# A minibinder against a Vibrio phosphate-binding protein

The site on this target, the substrate-binding protein of a Vibrio phosphate ABC transporter, posed a problem of charge and shape. Long, flexible arginines and lysines shared the surface with serines and a small hydrophobic patch, and any binder covering them had to compensate for the water it displaced. Every structure and binding effect described here was predicted by computation, not measured.

Target sequence: MRLKVKGVYLSRLNYLCLLCLFSFQVTAYDYAIVSLNHDFPSLRSSQVKMLYRGRLTSISGTRTRLVDLPAVSNQREEFYLKILGKNPSQMNAIWARQSFSGKAKAPFELKTENPLDVIQWLNKHQNGIAYLPINNVTIDMNILYKTDN

Starting minibinder, 71 residues: MSLDELEDLSDDINLAIAKVFQSLGLPDSGPIFADVVTSTFRAVARASGGASEELIERVAEEASRELREDQ

This is the structural model for those sequences.
């Protein structure tokens, strides 16, 4: 990149930077914790963490069931980091310990991160709890927790 | 005790103290609840003898911040 061409390249670099701003797919999503059970109250962050760590297994006296996105899902990894403060390896270790103890049932793992698969699972599990990007939440879902950003 | 095991202990203490606070009509969040949970956690974790002070304080401080922000 020559200096005289740098002026032109800098203009094109500025345009490419603008395109990158408009097209960066690595923008972290905001996530919601949802259920089709409208009797469930809103949860605090500490309760969401205890739920997904298997320490909390009931909400308002009702036993819950959890669903998880596939292990290869970027949304799963983002949810773990952003809401649970854990990487996938840490979460695997937690659930290996909990499942061995028999006190809590590991989340059911979906085959896809498609919102329709989340919705289908929730329809089959009345006291089921799922997470997904806020933009994929439907009007029928009770939002138990969400990030404010 | 590992970091994850200390977090499990903190969770168990939170849930136990929350039952007491609820039975008394007290909020199970905020600064008073946070102080009771974290003080109890420190005492129990130290009595267990299996965890470093650094890990105990790391878990206690994170729990305190989180419980104060939950209000």
């Amino acid at each position: 990149m020559r200096l005289k061409v740098k002026g032109v390249y800098l203009s094109r670099l500025n345009y490419l930077c603008l395109l990158c701003l408009f097209s960066f797919q690595v923008t972290a999503y905001d996530y919601a914790i949802v259920s089709l059970n409208h009797d469930f109250p809103s949860l605090r962050s500490s309760q969401v963490k205890m739920l997904y760590r298997g320490r909390l297994t009931s909400i308002s006296g009702t036993r819950t069931r959890l669903v998880d996105l596939p292990a290869v899902s970027n949304q799963r990894e983002e949810f773990y980091l952003k809401i649970l403060g854990k990487n996938p390896s840490q979460m695997n270790a937690i659930w290996a310990r909990q499942s061995f103890s028999g006190k809590a049932k590991a989340p059911f793992e979906l085959k896809t991160e498609n919102p329709l698969d989340v919705i289908q699972w929730l329809n089959k599990h009345q006291n089921g709890i799922a997470y997904l990007p806020i933009n994929n939440v439907t009007i029928d879902m009770n939002i138990l927790y969400k990030t404010d950003n | 005790m590992s970091l994850d095991e200390l977090e499990d202990l903190s969770d168990d203490i939170n849930l136990a103290i929350a039952k007491v606070f609820q039975s008394l009509g007290l909020p199970d969040s905020g600064p008073i609840f946070a102080d009771v949970v974290t003080s109890t956690f420190r005492a129990v974790a130290r009595a267990s003898g299996g965890a470093s002070e650094e890990l105990i304080e790391r878990v206690a401080e994170e729990a305190s911040r989180e419980l104060r922000e939950d209000q």

In the starting model, binder helix 1 set acidic side chains against target R53, R55, K86 and R97, and rested on target M50. The following loop met target R44, while helix 3 reached target R44, S45, S46 and K49. Each step made one binder mutation in the reference, meaning the best design up to that point.

## 1. K19->R

For K19->R, the predicted call was essentially no change in binding. Neither lysine nor arginine made a lasting contact with the target from this helix 1 position, and the swap preserved the charge. The starting design remained the reference.

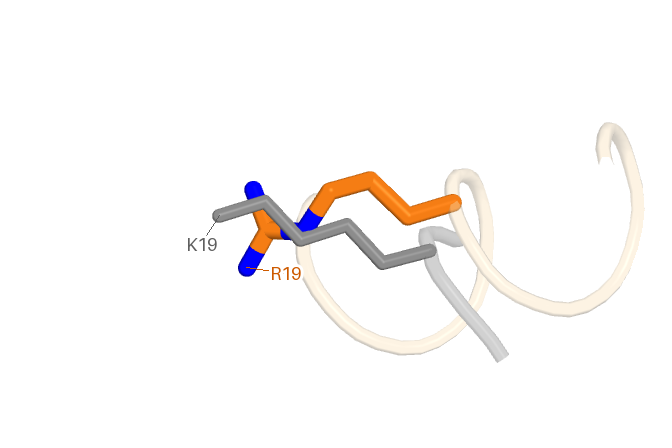
K19->R, with no target residue near enough to draw; close-ups show the old side chain in gray, the new in orange and target residues in blue. Throughout, dashed lines are the polar contacts of just the one model drawn; a bond that most other predictions lack is treated as absent in the text.

## 2. D12->E

With D12->E in place, the binder was predicted to underperform the reference. On helix 1, D12 had formed a salt bridge with target R55, whereas the mutant could not be placed reliably. Since the charge was unchanged, the extra methylene was the likely difficulty, and D12 stayed.

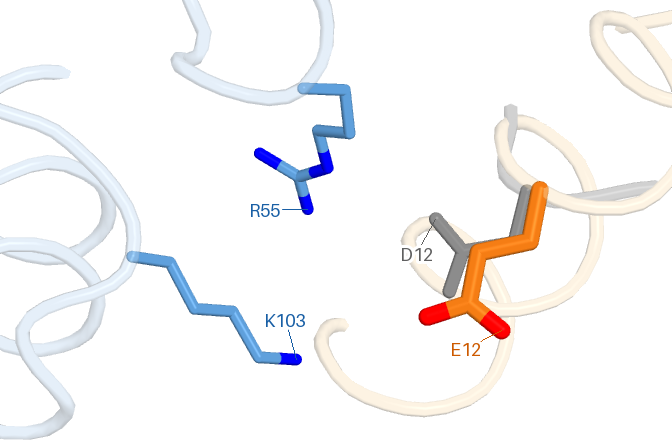
D12->E, with target R55 and K103.

## 3. D70->E

D70->E was predicted to improve binding greatly. On helix 3, D70 had lain against target R44 and hydrogen-bonded to target S46 and to the backbone of S45 and S46. E70 kept all of this and added a salt bridge with R44. Elsewhere, binder L15 gained contact with target L56.

The longer side chain probably let the carboxylate sit among these hydrogen-bond donors while the rest of the binder settled more comfortably. E70 was carried forward in the new reference.

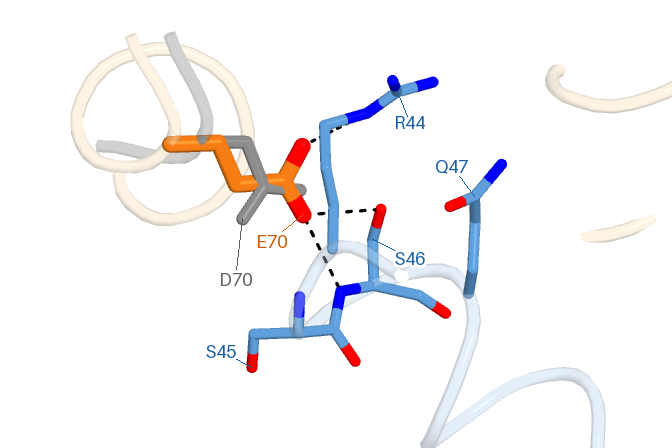
D70->E, with target R44, S45, S46 and Q47.

## 4. S29->G

The computed call on S29->G was reduced binding. S29, in the binder loop, had rested against target R44. Glycine only grazed it, and binder L15 lost contact with target L56. Removing the side chain may have both shrunk the contact surface and loosened the loop, so S29 was retained.

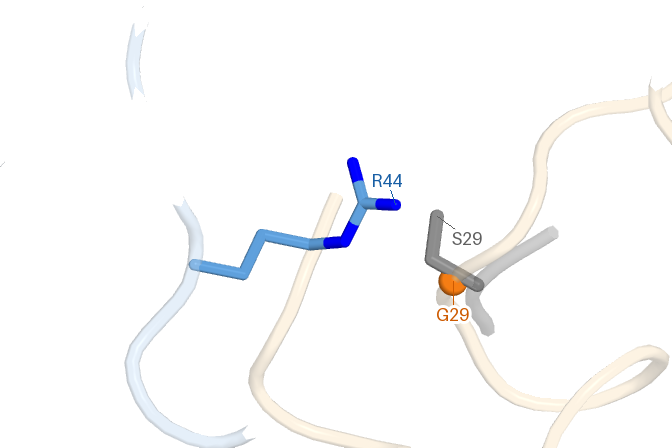
S29->G, with target R44.

## 5. D12->N

With D12->N, predicted binding fell far below the reference. Asparagine is about the size of aspartate but lacks the charge that had paired this helix 1 position with target R55. The mutant had no dependable bound arrangement, so loss of that pairing was only an inferred cause. The mutation was dropped.

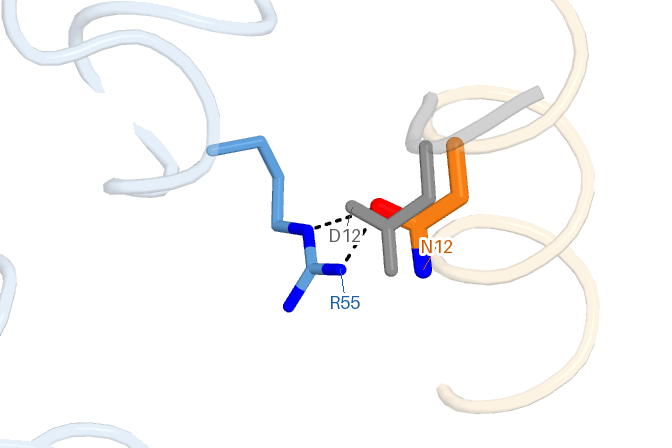
D12->N, with target R55.

## 6. N14->Q

N14->Q weakened predicted binding sharply. On helix 1, N14 had sat against target M50, while the longer glutamine hydrogen-bonded to target S46 instead. Binder E62 gained a salt bridge with target K49, but binder E70 lost its packing and salt bridge with target R44 and its bond to the S46 backbone.

Glutamine appeared to intrude on a group of interactions worth more than those it added. N14 stayed.

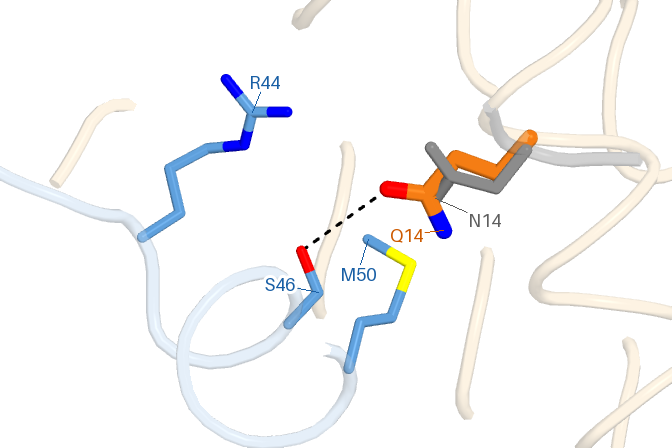
N14->Q, with target R44, S46 and M50.

## 7. S23->E

For S23->E, the prediction was enhanced binding. Neither residue at this helix 1 position held a steady contact with the target, so direct contacts did not explain the gain. Longer-range attraction to the basic site was one possibility. E23 joined E70 in the reference.

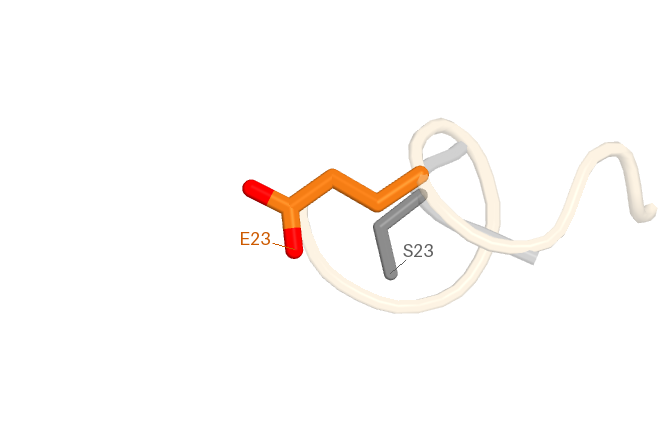
S23->E, with no target residue close enough to show.

## 8. Q71->Y

Carrying Q71->Y, the binder was predicted to do far worse than the reference. Neither side chain at the binder's C-terminus engaged the target steadily. Even so, binder N14 and L15 lost their respective contacts with target M50 and L56, and binder E70 lost its salt bridge with target R44. The bulky ring may have shifted the pose indirectly, and Q71 was kept.

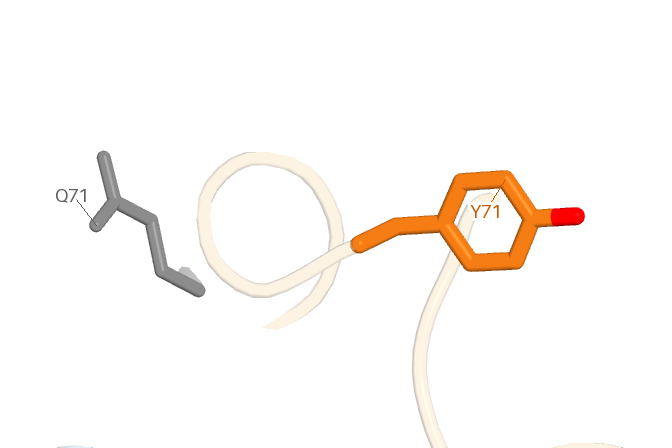
Q71->Y, with the old binder laid onto the new pose and no target residue near enough to draw.

## 9. E66->N

E66->N weakened modelled binding. From helix 3, E66 had hydrogen-bonded to target S45, lain against target S46 and K49, and formed a salt bridge with K49. Asparagine managed only a hydrogen bond to K49. The shorter, neutral side chain presumably could not serve the serines and the lysine together, and the reference kept E66.

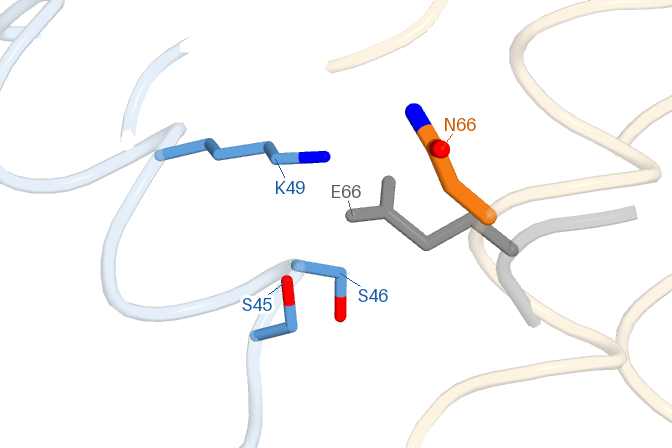
E66->N, with target S45, S46 and K49.

## 10. L15->G

The predicted call on L15->G was a large loss of binding. On helix 1, L15 had nestled against target M50, R55 and L56, where glycine made no lasting contact. Binder D28 also lost its backbone hydrogen bond to target R44, and binder E66 lost contacts with target S45 and S46.

Leucine probably seated the binder on the hydrophobic patch, although glycine may also have destabilized the helix. L15 stayed.

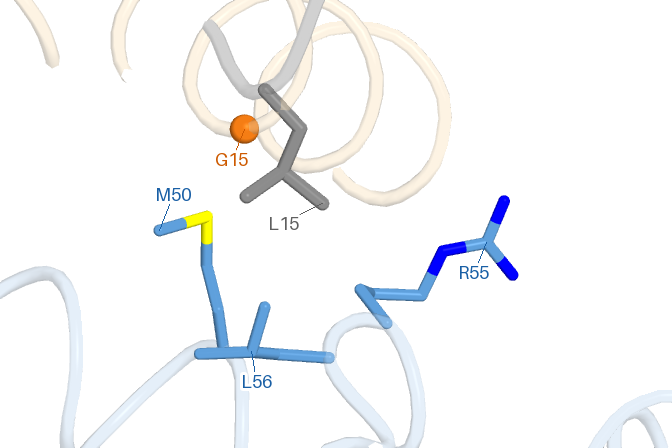
L15->G, with target M50, R55 and L56.

## 11. E70->A

With E70->A in place, the binder was computed to trail the reference by a wide margin. Alanine cannot supply the salt bridge to target R44 or the side-chain hydrogen bonds to target S46 that E70 had made from helix 3. No trustworthy pose emerged, consistent with the loss of an anchor, and the mutation was discarded.

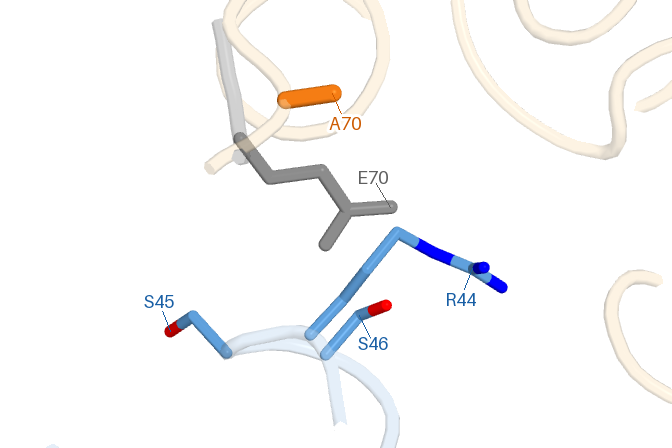
E70->A, with target R44, S45 and S46.

## 12. D12->E

D12->E, now made alongside E23 and E70, greatly weakened predicted binding. This time E12 kept the salt bridge with target R55 and also lay against that residue, while binder E70 gained packing with target S46. These contacts did not account for the loss. Taken with step 2, the result suggested that this helix 1 position suited the shorter acid, and D12 remained.

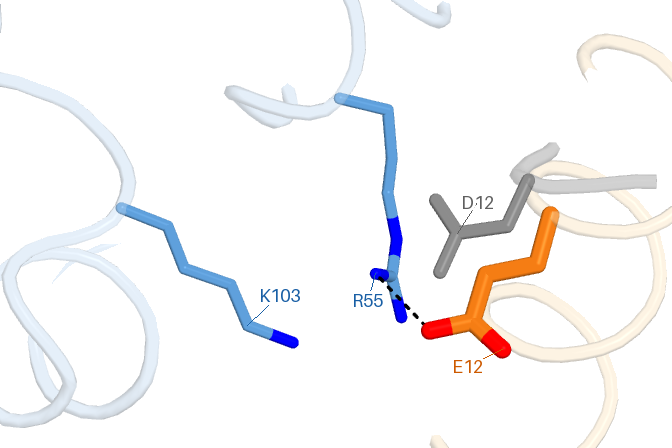
D12->E, with target R55 and K103.

## 13. E7->Q

For E7->Q, the computed call was reduced binding. On helix 1, E7 had formed a salt bridge with target K86. Glutamine replaced it with a hydrogen bond and leaned against target R53. A neutral group of similar shape apparently recovered only part of what the charge had provided, so E7 was retained.

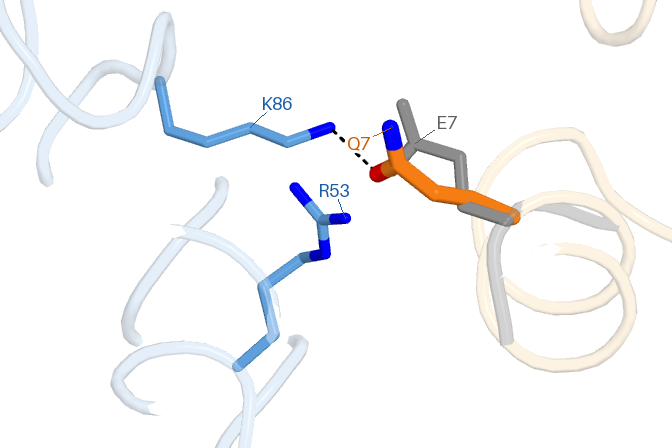
E7->Q, with target R53 and K86.

## 14. E70->K

With E70->K, the binder was predicted to fall far short of the reference. Lysine held none of glutamate's contacts with target R44 and S46. Binder Q71 came to rest against R44, but binder L15 lost target L56, and binder E66 lost contacts with target S45 and S46. A positive charge near R44 probably displaced the end of helix 3. The reference was unchanged.

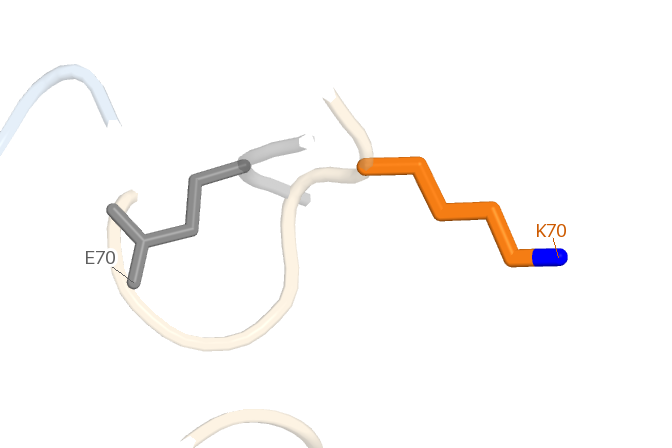
E70->K, with the old binder laid onto the new pose and no target residue close enough to show.

## 15. E7->I

E7->I was predicted to weaken binding severely. The mutant could not be positioned with confidence, leaving no contacts to compare. Isoleucine offers neither a charge nor a side-chain hydrogen bond to target K86, which may be why it cost more than glutamine at this helix 1 position. It was not kept.

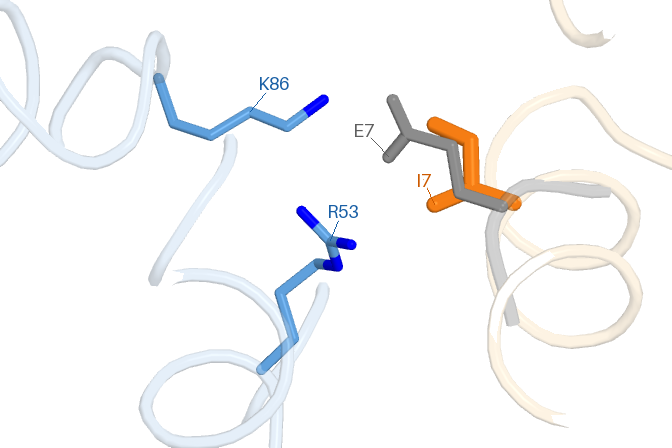
E7->I, with target R53 and K86.

## 16. E7->W

The prediction for E7->W was greatly reduced binding. Again the bound arrangement was uncertain. Tryptophan can stack against lysine and arginine, but nothing here suggested that its ring could replace the salt bridge from helix 1 to target K86. E7 stayed in the reference.

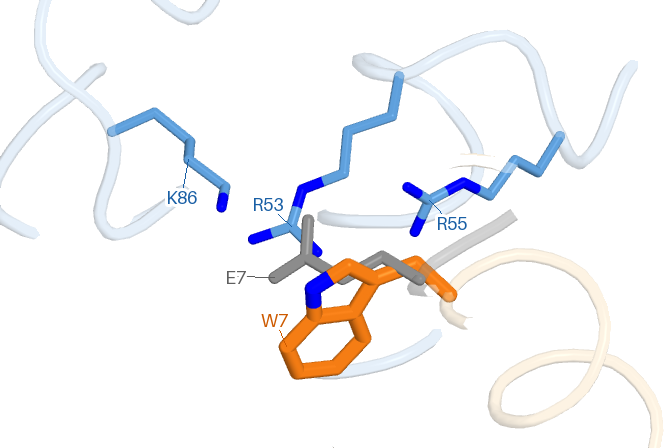
E7->W, with target R53, R55 and K86.

## 17. L67->E

With L67->E in place, modelled binding was far poorer than the reference. On helix 3, L67 had only brushed target S46. Glutamate hydrogen-bonded to it and formed a salt bridge with target R44, but binder E70 lost its own bridge to R44. Binder E66 lost its bond to target S45, and binder L15 its contact with target R55.

The added acid seemed to compete with E70 for the same partners, and removing leucine may also have disturbed the binder's own packing. L67 was retained.

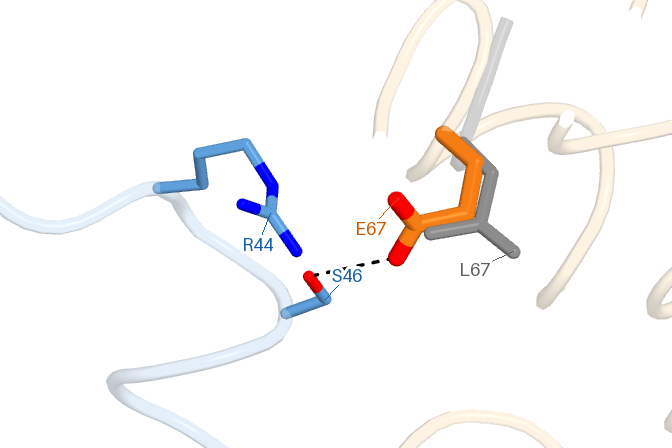
L67->E, with target R44 and S46.

## 18. E70->D

E70->D, a return to the starting residue, greatly weakened predicted binding. Aspartate kept the packing and salt bridge with target R44 and the hydrogen bond to target S46. Its backbone partner, however, shifted from target S46 to S45, and binder E66 lost its bond to S45.

The salt bridge alone was therefore unlikely to explain step 3. Glutamate's reach more plausibly set how helix 3 met the serines, and E70 stayed.

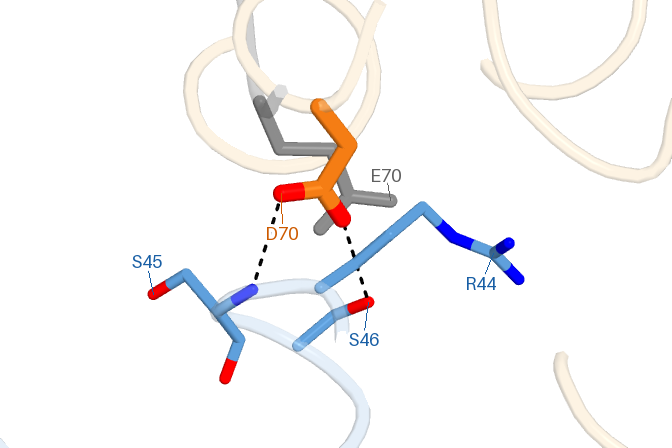
E70->D, with target R44, S45 and S46.

## 19. L3->Y

For L3->Y, the predicted call was enhanced binding. Near the start of helix 1, L3 had made no steady contact with the target, and tyrosine only just reached target K86. Binder E66 also gained packing against target S45. A small adjustment of the pose was possible, but these contacts explained little. Y3 was carried forward.

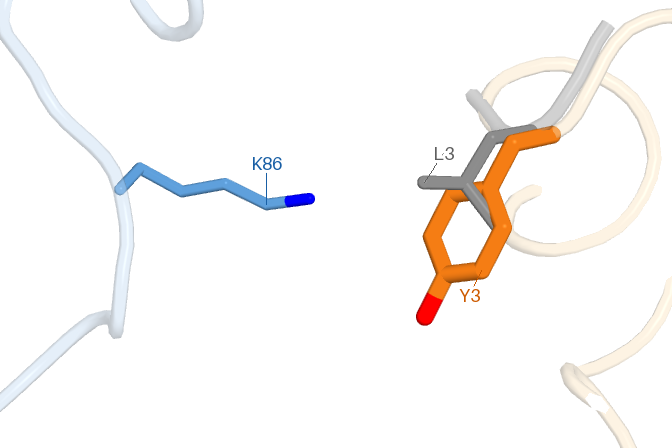
L3->Y, with target K86.

## What the target wants from a binder

The best design combined L3->Y, S23->E and D70->E. It was predicted to bind far better than the start, and its interface was modelled with confidence.

Final sequence: MSYDELEDLSDDINLAIAKVFQELGLPDSGPIFADVVTSTFRAVARASGGASEELIERVAEEASRELREEQ

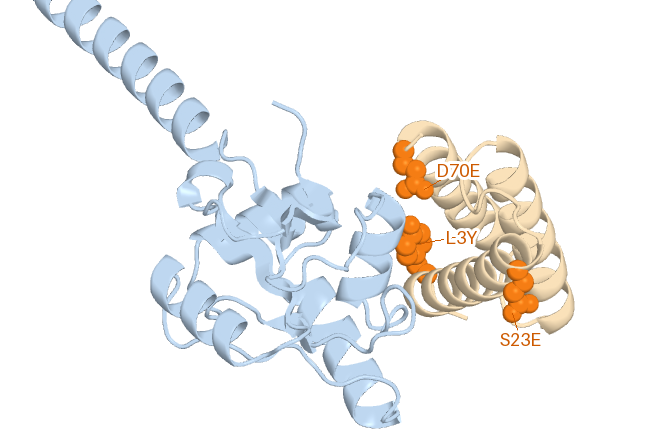
The final complex, with the target in pale blue, the binder in pale orange and the side chains that differ from the start as orange spheres.

The predictions favored acids of particular lengths around a small hydrophobic contact. On binder helix 3, that meant glutamate at 70 for target R44 and S46, and glutamate at 66 for target S45, S46 and K49. On helix 1, it meant glutamate at 7 for target K86 and R53, but the shorter aspartate at 12 for target R55. Binder L15 covered target M50, R55 and L56, supported by the compact N14 on M50, while binder S29 was preferred to glycine beside target R44.

Binder D4, D8, D11 and D28 also formed salt bridges in the final model, although no step tested them. Binder Y3 and E23 helped despite little or no direct contact.

The predictions disfavored neutralizing the tested interface acids, changing their length at 12 or 70, and reversing the charge at 70. They also disfavored glycine at 15 or 29 and tyrosine at 71. New contacts from binder positions 14 and 67 came with much weaker predicted binding, which argued for leaving E70 undisturbed at target R44 and S46.